# Substitutions in a nanobody designed against RKP

The target is the E3 ubiquitin-protein ligase RKP from Arabidopsis thaliana.

Target sequence: KLHGDLDVSVSQREGISVVHHGVGPPIVGLEEFSICGDIRIVKPPLVLESLALFSSARANACIWKGKWMYEVALETSGIQQLGWATLACPFTDQKGVGDADDSYAFDGRRVSKWNKEAEPYGQSWVAGDVIGCCIDLNCDEIYFYRNGVSLGAAFTGIRKLGPGFGYYPAISLSQGERCELNFGAYPF

Starting nanobody, numbered sequentially like the target: QVQLQESGGGLVQAGGSLRLSCTTSGFTFSNYAFSWFRQAPGEEREFVGAISWSGGSTDYADSVKGRFTISRDNAKNTFYLQMNSLKTEDTAVYYCAASRGTEYYSPSEYDYWGQGTQVTVSS

Predicted structure:
Amino acid sequence: KLHGDLDVSVSQREGISVVHHGVGPPIVGLEEFSICGDIRIVKPPLVLESLALFSSARANACIWKGKWMYEVALETSGIQQLGWATLACPFTDQKGVGDADDSYAFDGRRVSKWNKEAEPYGQSWVAGDVIGCCIDLNCDEIYFYRNGVSLGAAFTGIRKLGPGFGYYPAISLSQGERCELNFGAYPF
Amino acid sequence: QVQLQESGGGLVQAGGSLRLSCTTSGFTFSNYAFSWFRQAPGEEREFVGAISWSGGSTDYADSVKGRFTISRDNAKNTFYLQMNSLKTEDTAVYYCAASRGTEYYSPSEYDYWGQGTQVTVSS
Repeated sequence: KLHGDLDVSVSQREGISVVHHGVGPPIVGLEEFSICGDIRIVKPPLVLESLALFSSARANACIWKGKWMYEVALETSGIQQLGWATLACPFTDQKGVGDADDSYAFDGRRVSKWNKEAEPYGQSWVAGDVIGCCIDLNCDEIYFYRNGVSLGAAFTGIRKLGPGFGYYPAISLSQGERCELNFGAYPF
Repeated sequence: QVQLQESGGGLVQAGGSLRLSCTTSGFTFSNYAFSWFRQAPGEEREFVGAISWSGGSTDYADSVKGRFTISRDNAKNTFYLQMNSLKTEDTAVYYCAASRGTEYYSPSEYDYWGQGTQVTVSS
């Protein structure tokens, strides 16, 4: 099974939802107040289109323990940065998922993985591809799939951030890029 | 404590114009996207149009494109719908709605709603 292992328990502290395994609603969506740029969102299914030059968003659920996977069906094949970020990861009009050291991304247009710096990784993507984005905090790894085929571990030794500070699914889209997110509500 | 209040509704002849306002309080206005929905008797709420939290993007239902314009004034915590070239089909109760961060087409995704203002377009 490649879908997330989410045990929902919710603790509140100032401005941040804090959890012991993961936190989020029963149906995972986007955390809209933290969107940087301008993203058009259609539900259901959860389809995103960037209307600004560069836009970033994270899900409204995270984990700090166990394994979780989400899928991105690409409707376009340009620059997107798909992966995982902390709540505190800064998104700006120039920086998105993978541009800061507390975030990790795969970009199949540039065939690179991103954690502050780019390194070669993966395969080029085309419209219609389904990208699996997996985090395994049991093994401290992040890895990606393309159409069900593993691209190998992208990042190893990823830093655990302590209880209440987890990793969120997160994506960045260049202008006009479109994709459909599946946080585990339906098979692909 | 969060309040959205529509105003500006009323009776107008077909071909005429109205401007609706949605005045808000109780949250940080600039963190929210806003939408107008409308509901005719016996119908479900229908998306009319939306404006992003940044103000950089708007979107409209096909039935109103070119006739309706949405804008926001962050200094006044107010969101507007300018309705031109009104048709009898535009008769409805108009609601403003707020969603944190982004806009949606579905009413079920909105966090806060106004109480509605009636717009009646006579032939």

All structures here come from a model, and their effects on binding are computed rather than measured.

## Asparagine 31 to histidine

The starting binder has no reliably modelled position on RKP, so its contacts are unknown. What does histidine do in place of Asn31, in the CDR1 loop?

Prediction: The mutant fares just as poorly and still finds no definite placement. The starting design remains the running best.

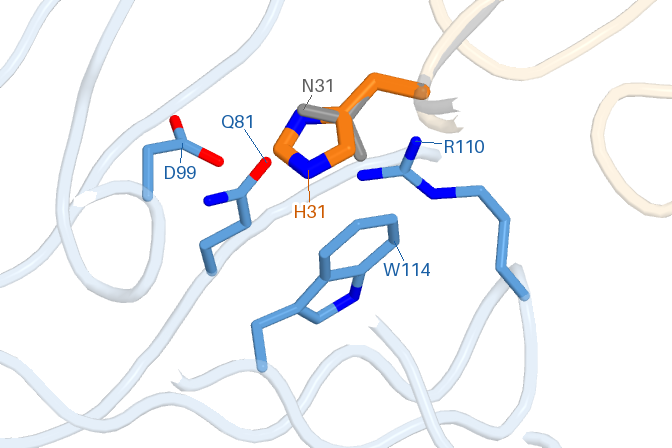
Asparagine 31 (gray) to histidine (orange) near target Asp99, Arg110 and Trp114 (blue), with the old binder overlaid on the new pose. The close-ups each come from a single predicted structure, whose polar contacts are dashed; a bond that most other predictions lack is treated as absent in the text.

## Threonine 28 to tyrosine, threonine 102 to leucine

What happens when larger side chains replace Thr28 in CDR1 and Thr102 in CDR3, neither of which has assignable contacts?

Prediction: The modelled interface improves greatly, and this mutant becomes the running best. Tyr28 lies against target Gln94, Lys95 and Asp99, hydrogen-bonding through its backbone to Gln94 and through its hydroxyl to the backbone of target Lys116. Leu102 rests on target Arg109. The added surface probably anchors both loops, though neither substitution can be credited alone.

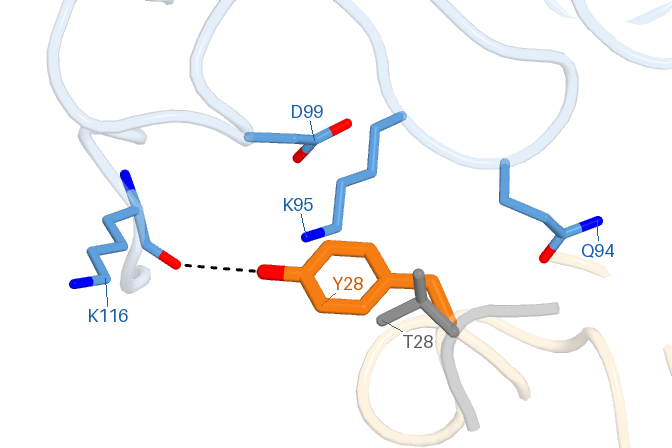
Threonine 28 to tyrosine near target Gln94, Lys95, Asp99 and Lys116, with the old binder overlaid on the new pose.

## Asparagine 31 to histidine, alongside Tyr28 and Leu102

Binder Asn31 now hydrogen-bonds to target Arg110 and touches target Trp114. How does histidine fare in this setting?

Prediction: A large predicted gain makes this the running best. His31 keeps both contacts, adds a backbone hydrogen bond to Arg110, and both touches and hydrogen-bonds to target Asp99. Binder Arg100 leaves target Ile79 and gains a hydrogen bond to target Gln81 and a salt bridge with Asp99. The polar ring seems to suit this charged and aromatic patch, but only once other residues hold the binder in place.

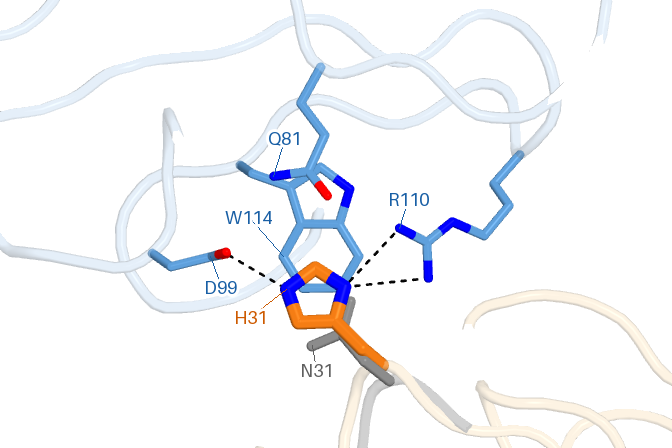
Asparagine 31 to histidine, with target Gln81, Asp99, Arg110 and Trp114.

## Tyrosine 28 to aspartate, serine 99 to aspartate, leucine 102 to isoleucine, glutamate 103 to tyrosine

Binder Tyr28 contacts target Gln94, Lys95, Asp99 and Lys116. In CDR3, Leu102 touches target Ile79 and Arg109, while Ser99 and Glu103 make no lasting contact. What if all four change?

Prediction: The mutant is inferior by the score and is dropped. Asp28 forms a salt bridge with Lys95 but loses the Lys116 bond and sits near the similarly charged target Asp99. Ile102 keeps only Arg109, and the other two stay off the target. Repulsion and lost packing may both contribute.

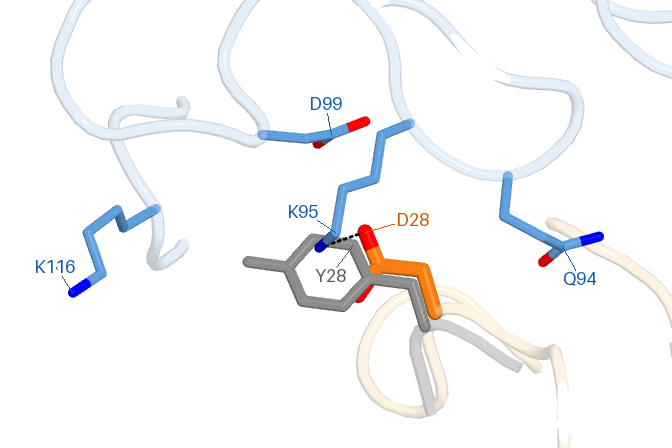
Tyrosine 28 to aspartate, with target Gln94, Lys95, Asp99 and Lys116.

## Aspartate 111 to tyrosine

Asp111 in CDR3 leans on target Leu53. What does an aromatic ring do here?

Prediction: It is predicted to destabilize the complex severely and is rejected. The binder can no longer be placed reliably, so no new contacts explain the result. Tyrosine may be too bulky, or aspartate may support the loop's shape.

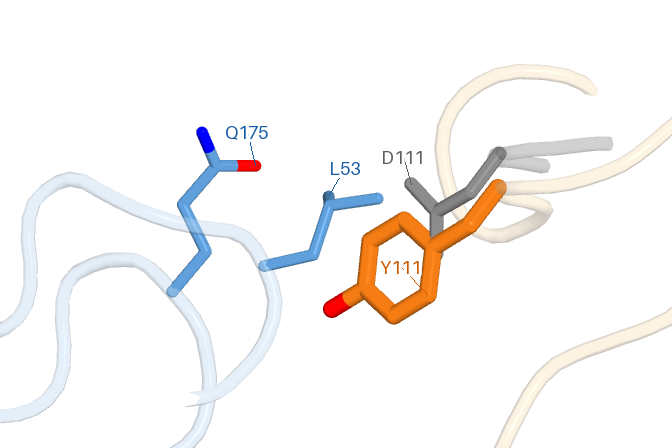
Aspartate 111 to tyrosine, with target Leu53 and Gln175.

## Tyrosine 28 to aspartate

Binder Tyr28 spans target Gln94, Lys95 and Asp99 and bonds to the target's Lys116 backbone. What does aspartate do on its own?

Prediction: The predicted loss is large, and Tyr28 stays. Asp28 pairs with Lys95 but gives up tyrosine's packing and hydrogen bonds and brings negative charge close to target Asp99. Binder Tyr32 and Arg100 also lose their hold on Gln94. The salt bridge, with some new packing elsewhere, apparently cannot repay these costs.

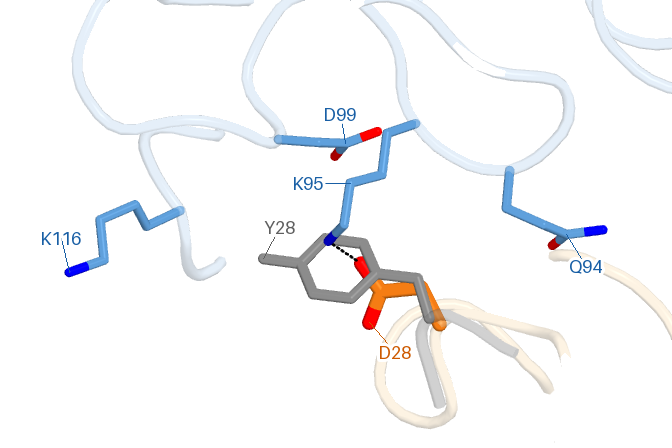
Tyrosine 28 to aspartate beside target Gln94, Lys95, Asp99 and Lys116.

## Tyrosine 28 to aspartate, serine 30 to lysine, serine 57 to glutamate

Ser30 in CDR1 only grazes target Trp114, and Ser57 in CDR2 has no regular partner on RKP. What if they change together with Tyr28?

Prediction: The modelled interface is about as good as before, so the running best stands. Asp28 again lies by target Lys95 and Asp99. Lys30, although near the positive Lys95, reaches target Trp114 and Glu117 and bonds to the target's Lys116 backbone, as Tyr28 did. That may offset the cost of aspartate. Glu57 makes no consistent contact.

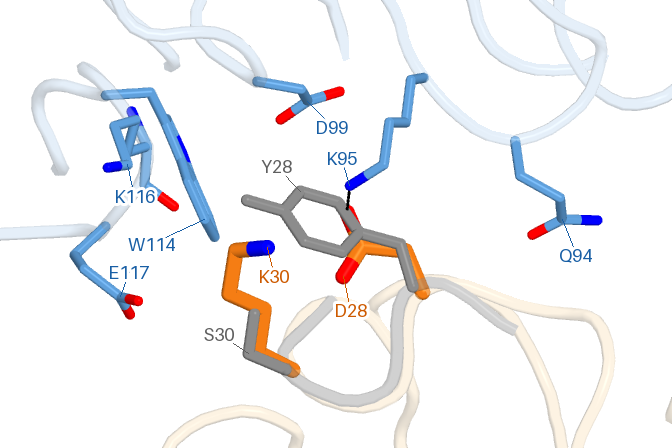
Tyrosine 28 to aspartate and serine 30 to lysine, with target Lys95, Asp99, Trp114, Lys116 and Glu117.

## Tyrosine 28 to aspartate, serine 30 to lysine, tyrosine 105 to threonine

What if the same CDR1 pair comes instead with a substitution at Tyr105, a CDR3 residue outside the interface?

Prediction: This mutant also comes out about level and is not adopted. Asp28 and Lys30 make much the same contacts, and Thr105 makes no steady ones. Lys30, shared by both mutants, is the likeliest source of compensation.

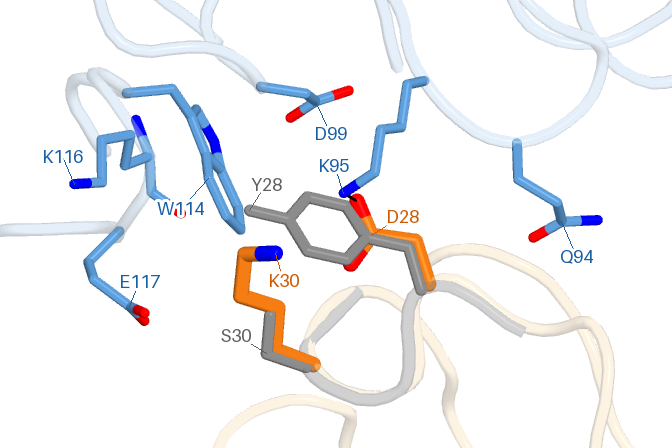
Tyrosine 28 to aspartate and serine 30 to lysine beside target Gln94, Lys95, Trp114, Lys116 and Glu117.

## Serine 30 to lysine, serine 57 to glutamate, tyrosine 105 to threonine, proline 107 to alanine

Of these binder residues, only Ser30 brushes the target, at Trp114. How do the four substitutions fare with Tyr28 in place?

Prediction: The mutant is predicted to bind better, and all four pass into the running best. Lys30 lies along Trp114, bonds to the backbone of target Lys116 and forms a salt bridge with target Glu117. Its long chain and positive tip plausibly explain the gain, since the other three form no lasting contacts, but its effect is not isolated.

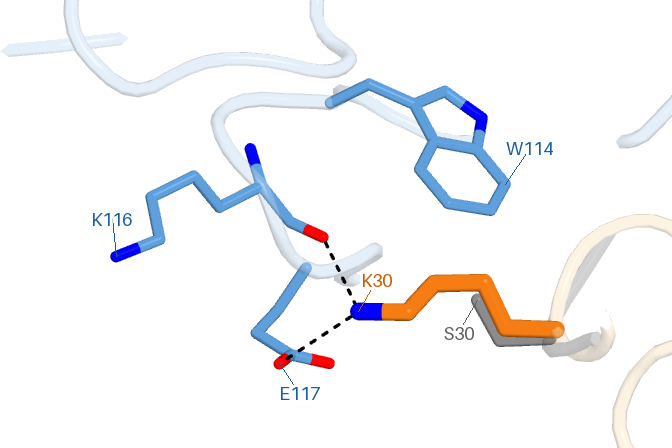
Serine 30 to lysine, with target Trp114, Lys116 and Glu117.

## Tyrosine 28 to leucine, lysine 30 to tyrosine

Binder Tyr28 now bonds to the backbones of target Asp99 and Lys116, while Lys30 engages target Trp114, Lys116 and Glu117. What follows from replacing both?

Prediction: The modelled interface deteriorates, and the pair is discarded. Leu28 preserves the packing and the backbone bond to target Gln94, and Tyr30 still touches Trp114. The side-chain hydrogen bonds and the salt bridge vanish, however, suggesting that packing alone is not enough here.

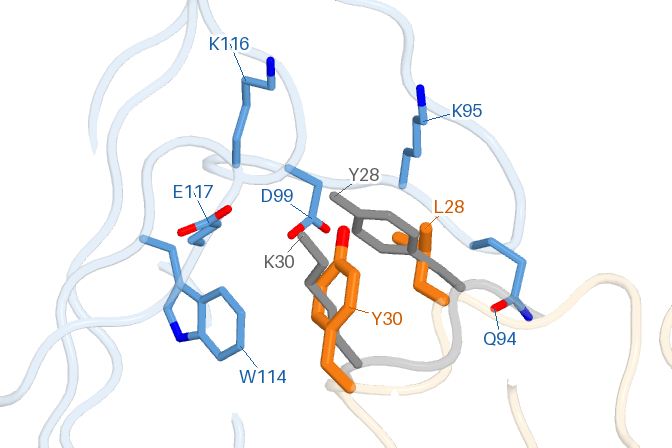
Tyrosine 28 to leucine and lysine 30 to tyrosine, with target Gln94, Asp99, Trp114, Lys116 and Glu117.

## Tyrosine 28 to aspartate, glutamate 103 to lysine, alanine 107 to proline

Binder Tyr28 covers target Gln94, Lys95 and Asp99, whereas Glu103 and Ala107 in CDR3 have no steady partners. What does this combination do?

Prediction: It gives a predicted loss, leaving the running best unchanged. Asp28 pairs with Lys95 but sits near target Asp99, and binder Lys30 loses its salt bridge to target Glu117. Lys103 and Pro107 stay out of the interface, so position 28 is the likely cause.

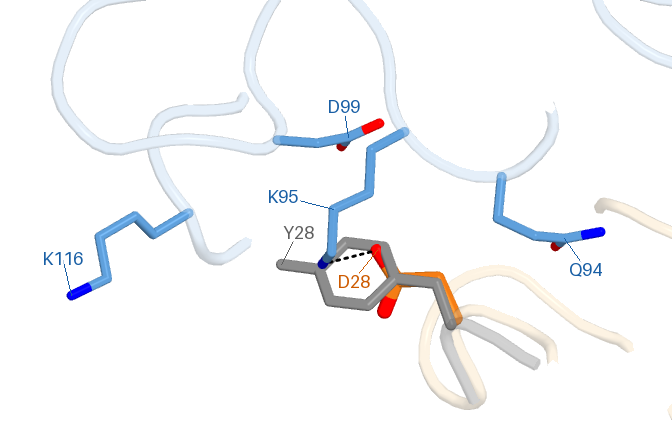
Tyrosine 28 to aspartate among target Gln94, Lys95, Asp99 and Lys116.

## Tyrosine 28 to aspartate, alongside Lys30

What if only Tyr28, with those same contacts, is replaced?

Prediction: The mutant is predicted to bind worse and is set aside. Asp28 again meets target Lys95 and Asp99, while binder Lys30 loses its bonds to target Lys116 and Glu117 and lies near Lys95. Aspartate may draw the lysine away from its partners, adding to the cost of removing the ring.

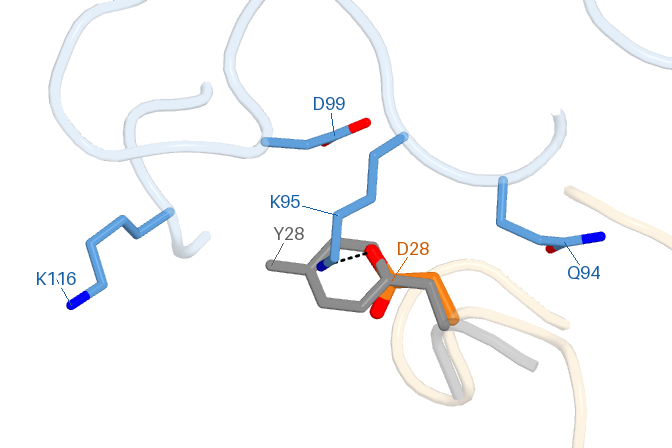
Tyrosine 28 to aspartate, shown with target Gln94, Lys95, Asp99 and Lys116.

## Glutamate 103 to lysine

Binder Glu103 has no lasting contact with RKP. What does reversing its charge do?

Prediction: The modelled interface is essentially unchanged, and Glu103 is retained. Lysine finds no partner either, so charge here seems to matter little.

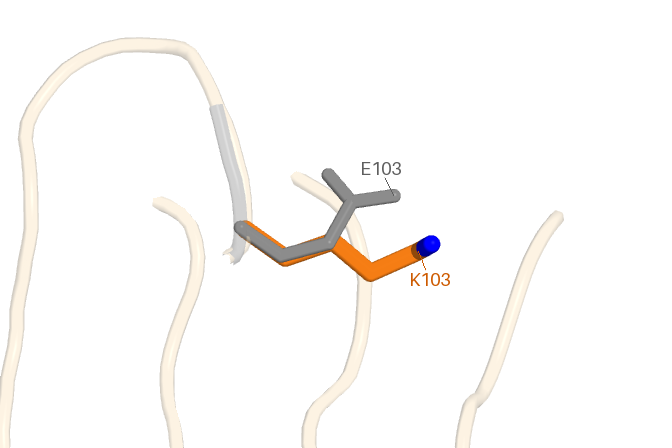
Glutamate 103 to lysine, with no target residue near enough to draw.

## Serine 99 to aspartate

The binder's Ser99, in CDR3, also lacks a steady target contact. How does aspartate fare there?

Prediction: The mutant is slightly superior by the score and becomes the running best. The new aspartate does not engage RKP, so the contacts do not explain this small gain.

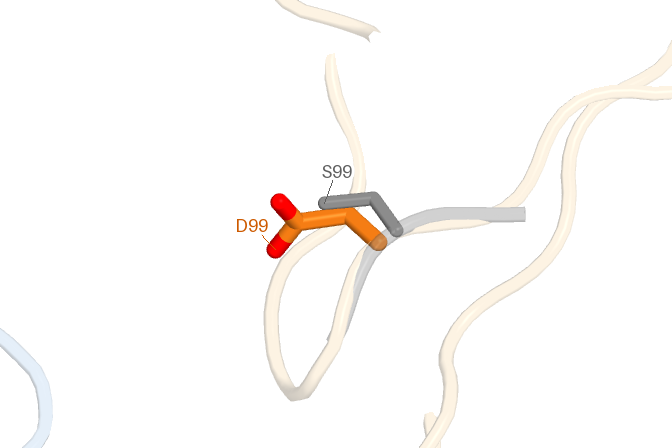
Serine 99 to aspartate in the binder, with no target residue close enough to show.

## Lysine 30 to tryptophan

Binder Lys30 touches target Trp114 and bonds to target Lys116 and Glu117. What happens with a broad ring in its place?

Prediction: The modelled interface deteriorates sharply, so Lys30 stays. Trp30 presses against Trp114 and Glu117 but makes neither the hydrogen bond nor the salt bridge, and binder Tyr28 loses its packing against target Gln94. As with tyrosine, an aromatic side chain seems unable to stand in for the charged tip.

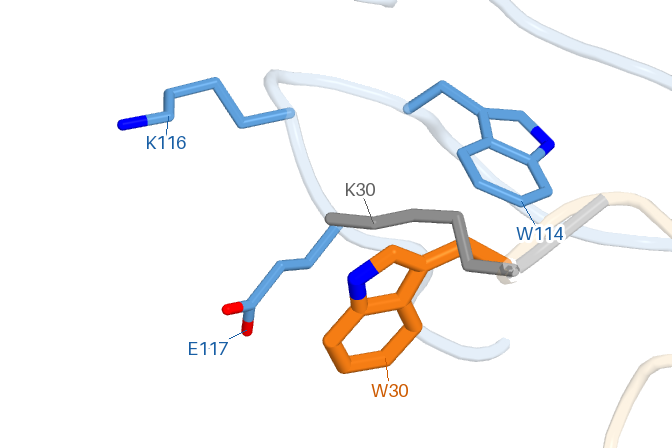
Lysine 30 to tryptophan, with target Trp114, Lys116 and Glu117.

## Arginine 100 to leucine

Arg100 in CDR3 has several target partners: it rests on Phe54, hydrogen-bonds to Gln81 and the Gln94 backbone, and forms a salt bridge with Asp99, while lying near the positive Arg110. What does leucine do here?

Prediction: The mutant is predicted to bind far worse and is rejected. Leu100 nestles against target Leu53, Phe54 and Ser174 but makes none of the polar bonds, and binder His31 loses a hydrogen bond to Arg110. Arginine's network probably far outweighs any repulsion it suffers.

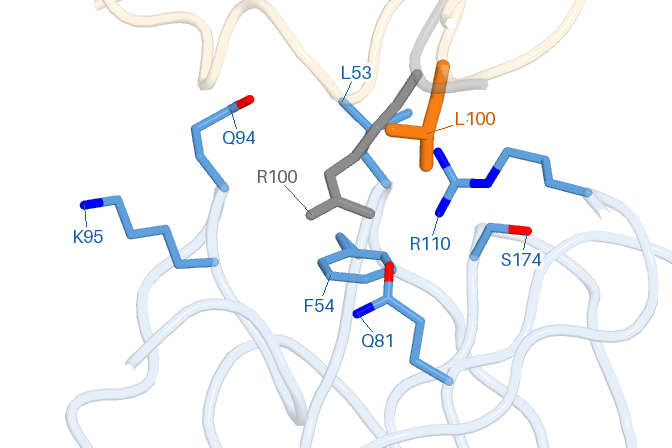
Arginine 100 to leucine, with target Leu53, Phe54, Gln81, Gln94, Arg110 and Ser174.

## Tyrosine 28 to aspartate, glutamate 103 to arginine, alanine 107 to proline

Binder Tyr28 still lies against target Gln94, Lys95 and Asp99, with binder Glu103 and Ala107 outside the interface. How does this trio of substitutions fare?

Prediction: It is predicted to destabilize the complex and is not kept. Asp28 retains some packing and pairs with Lys95, but again neighbours target Asp99, and binder Lys30 loses its salt bridge to target Glu117. Arg103 and Pro107 add no contacts, which again points to Asp28.

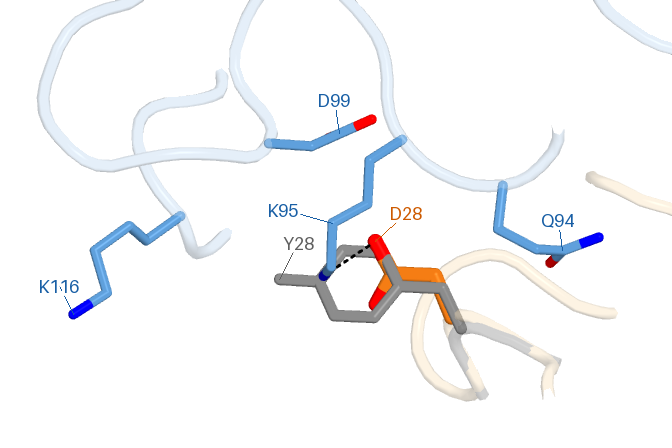
Tyrosine 28 to aspartate next to target Gln94, Lys95, Asp99 and Lys116.

## Phenylalanine 34 to methionine, serine 35 to glycine, alanine 107 to proline

Phe34 and Ser35 in CDR1, like Ala107, make no sustained contact with RKP. What happens when all three change?

Prediction: The predicted loss is large, and the running best holds. None of the new residues engages the target. Binder Leu102 leaves target Ile79 and binder Phe27 meets target Gln94, but such shifts hardly explain the result. Positions 34 and 35 may support the loops from within, although neither is tested alone.

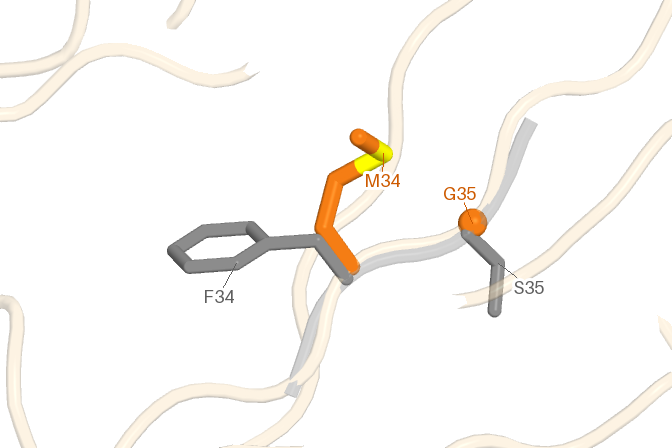
Phenylalanine 34 to methionine and serine 35 to glycine, with no target residue near enough to draw.

## What does RKP want from a binder?

The overall best design, predicted to bind far better than the start, is: QVQLQESGGGLVQAGGSLRLSCTTSGFYFKHYAFSWFRQAPGEEREFVGAISWSGGETDYADSVKGRFTISRDNAKNTFYLQMNSLKTEDTAVYYCAADRGLEYTSASEYDYWGQGTQVTVSS

It carries forward Tyr28, Lys30, His31, Glu57, Asp99, Leu102, Thr105 and Ala107.

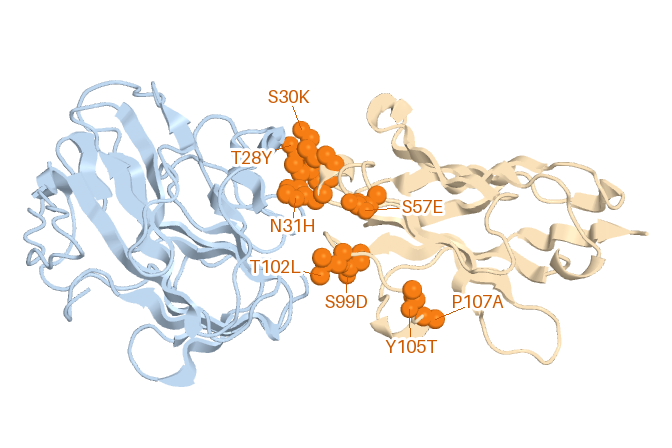
The final complex, with the target pale blue, the binder pale orange and side chains that differ from the start as orange spheres.

The predictions favor side chains that combine packing with polar bonding. In CDR1, that means tyrosine at 28 across target Gln94, Lys95 and Asp99, a long positive residue at 30 reaching over target Trp114 to Glu117, and histidine at 31 linking target Asp99 and Arg110. In CDR3, it means arginine at 100, bonded to target Gln81, Gln94 and Asp99.

Around this core, binder Leu102 covers target Ile79 and Arg109, and binder Asp111 and Tyr112 meet target Leu53. Binder Tyr32 bonds to target Gln94, while binder Trp53 rests on target Arg110, Trp114 and Ala118. These last three aromatic residues of the binder are never varied, so their preferences are unknown.

The predictions disfavor aspartate at 28, aromatic rings at 30, leucine at 100 and tyrosine at 111. Away from the interface, position 103 tolerates a charge reversal, but the joint substitution of 34, 35 and 107 is costly, so a residue without target contacts is not necessarily free to change.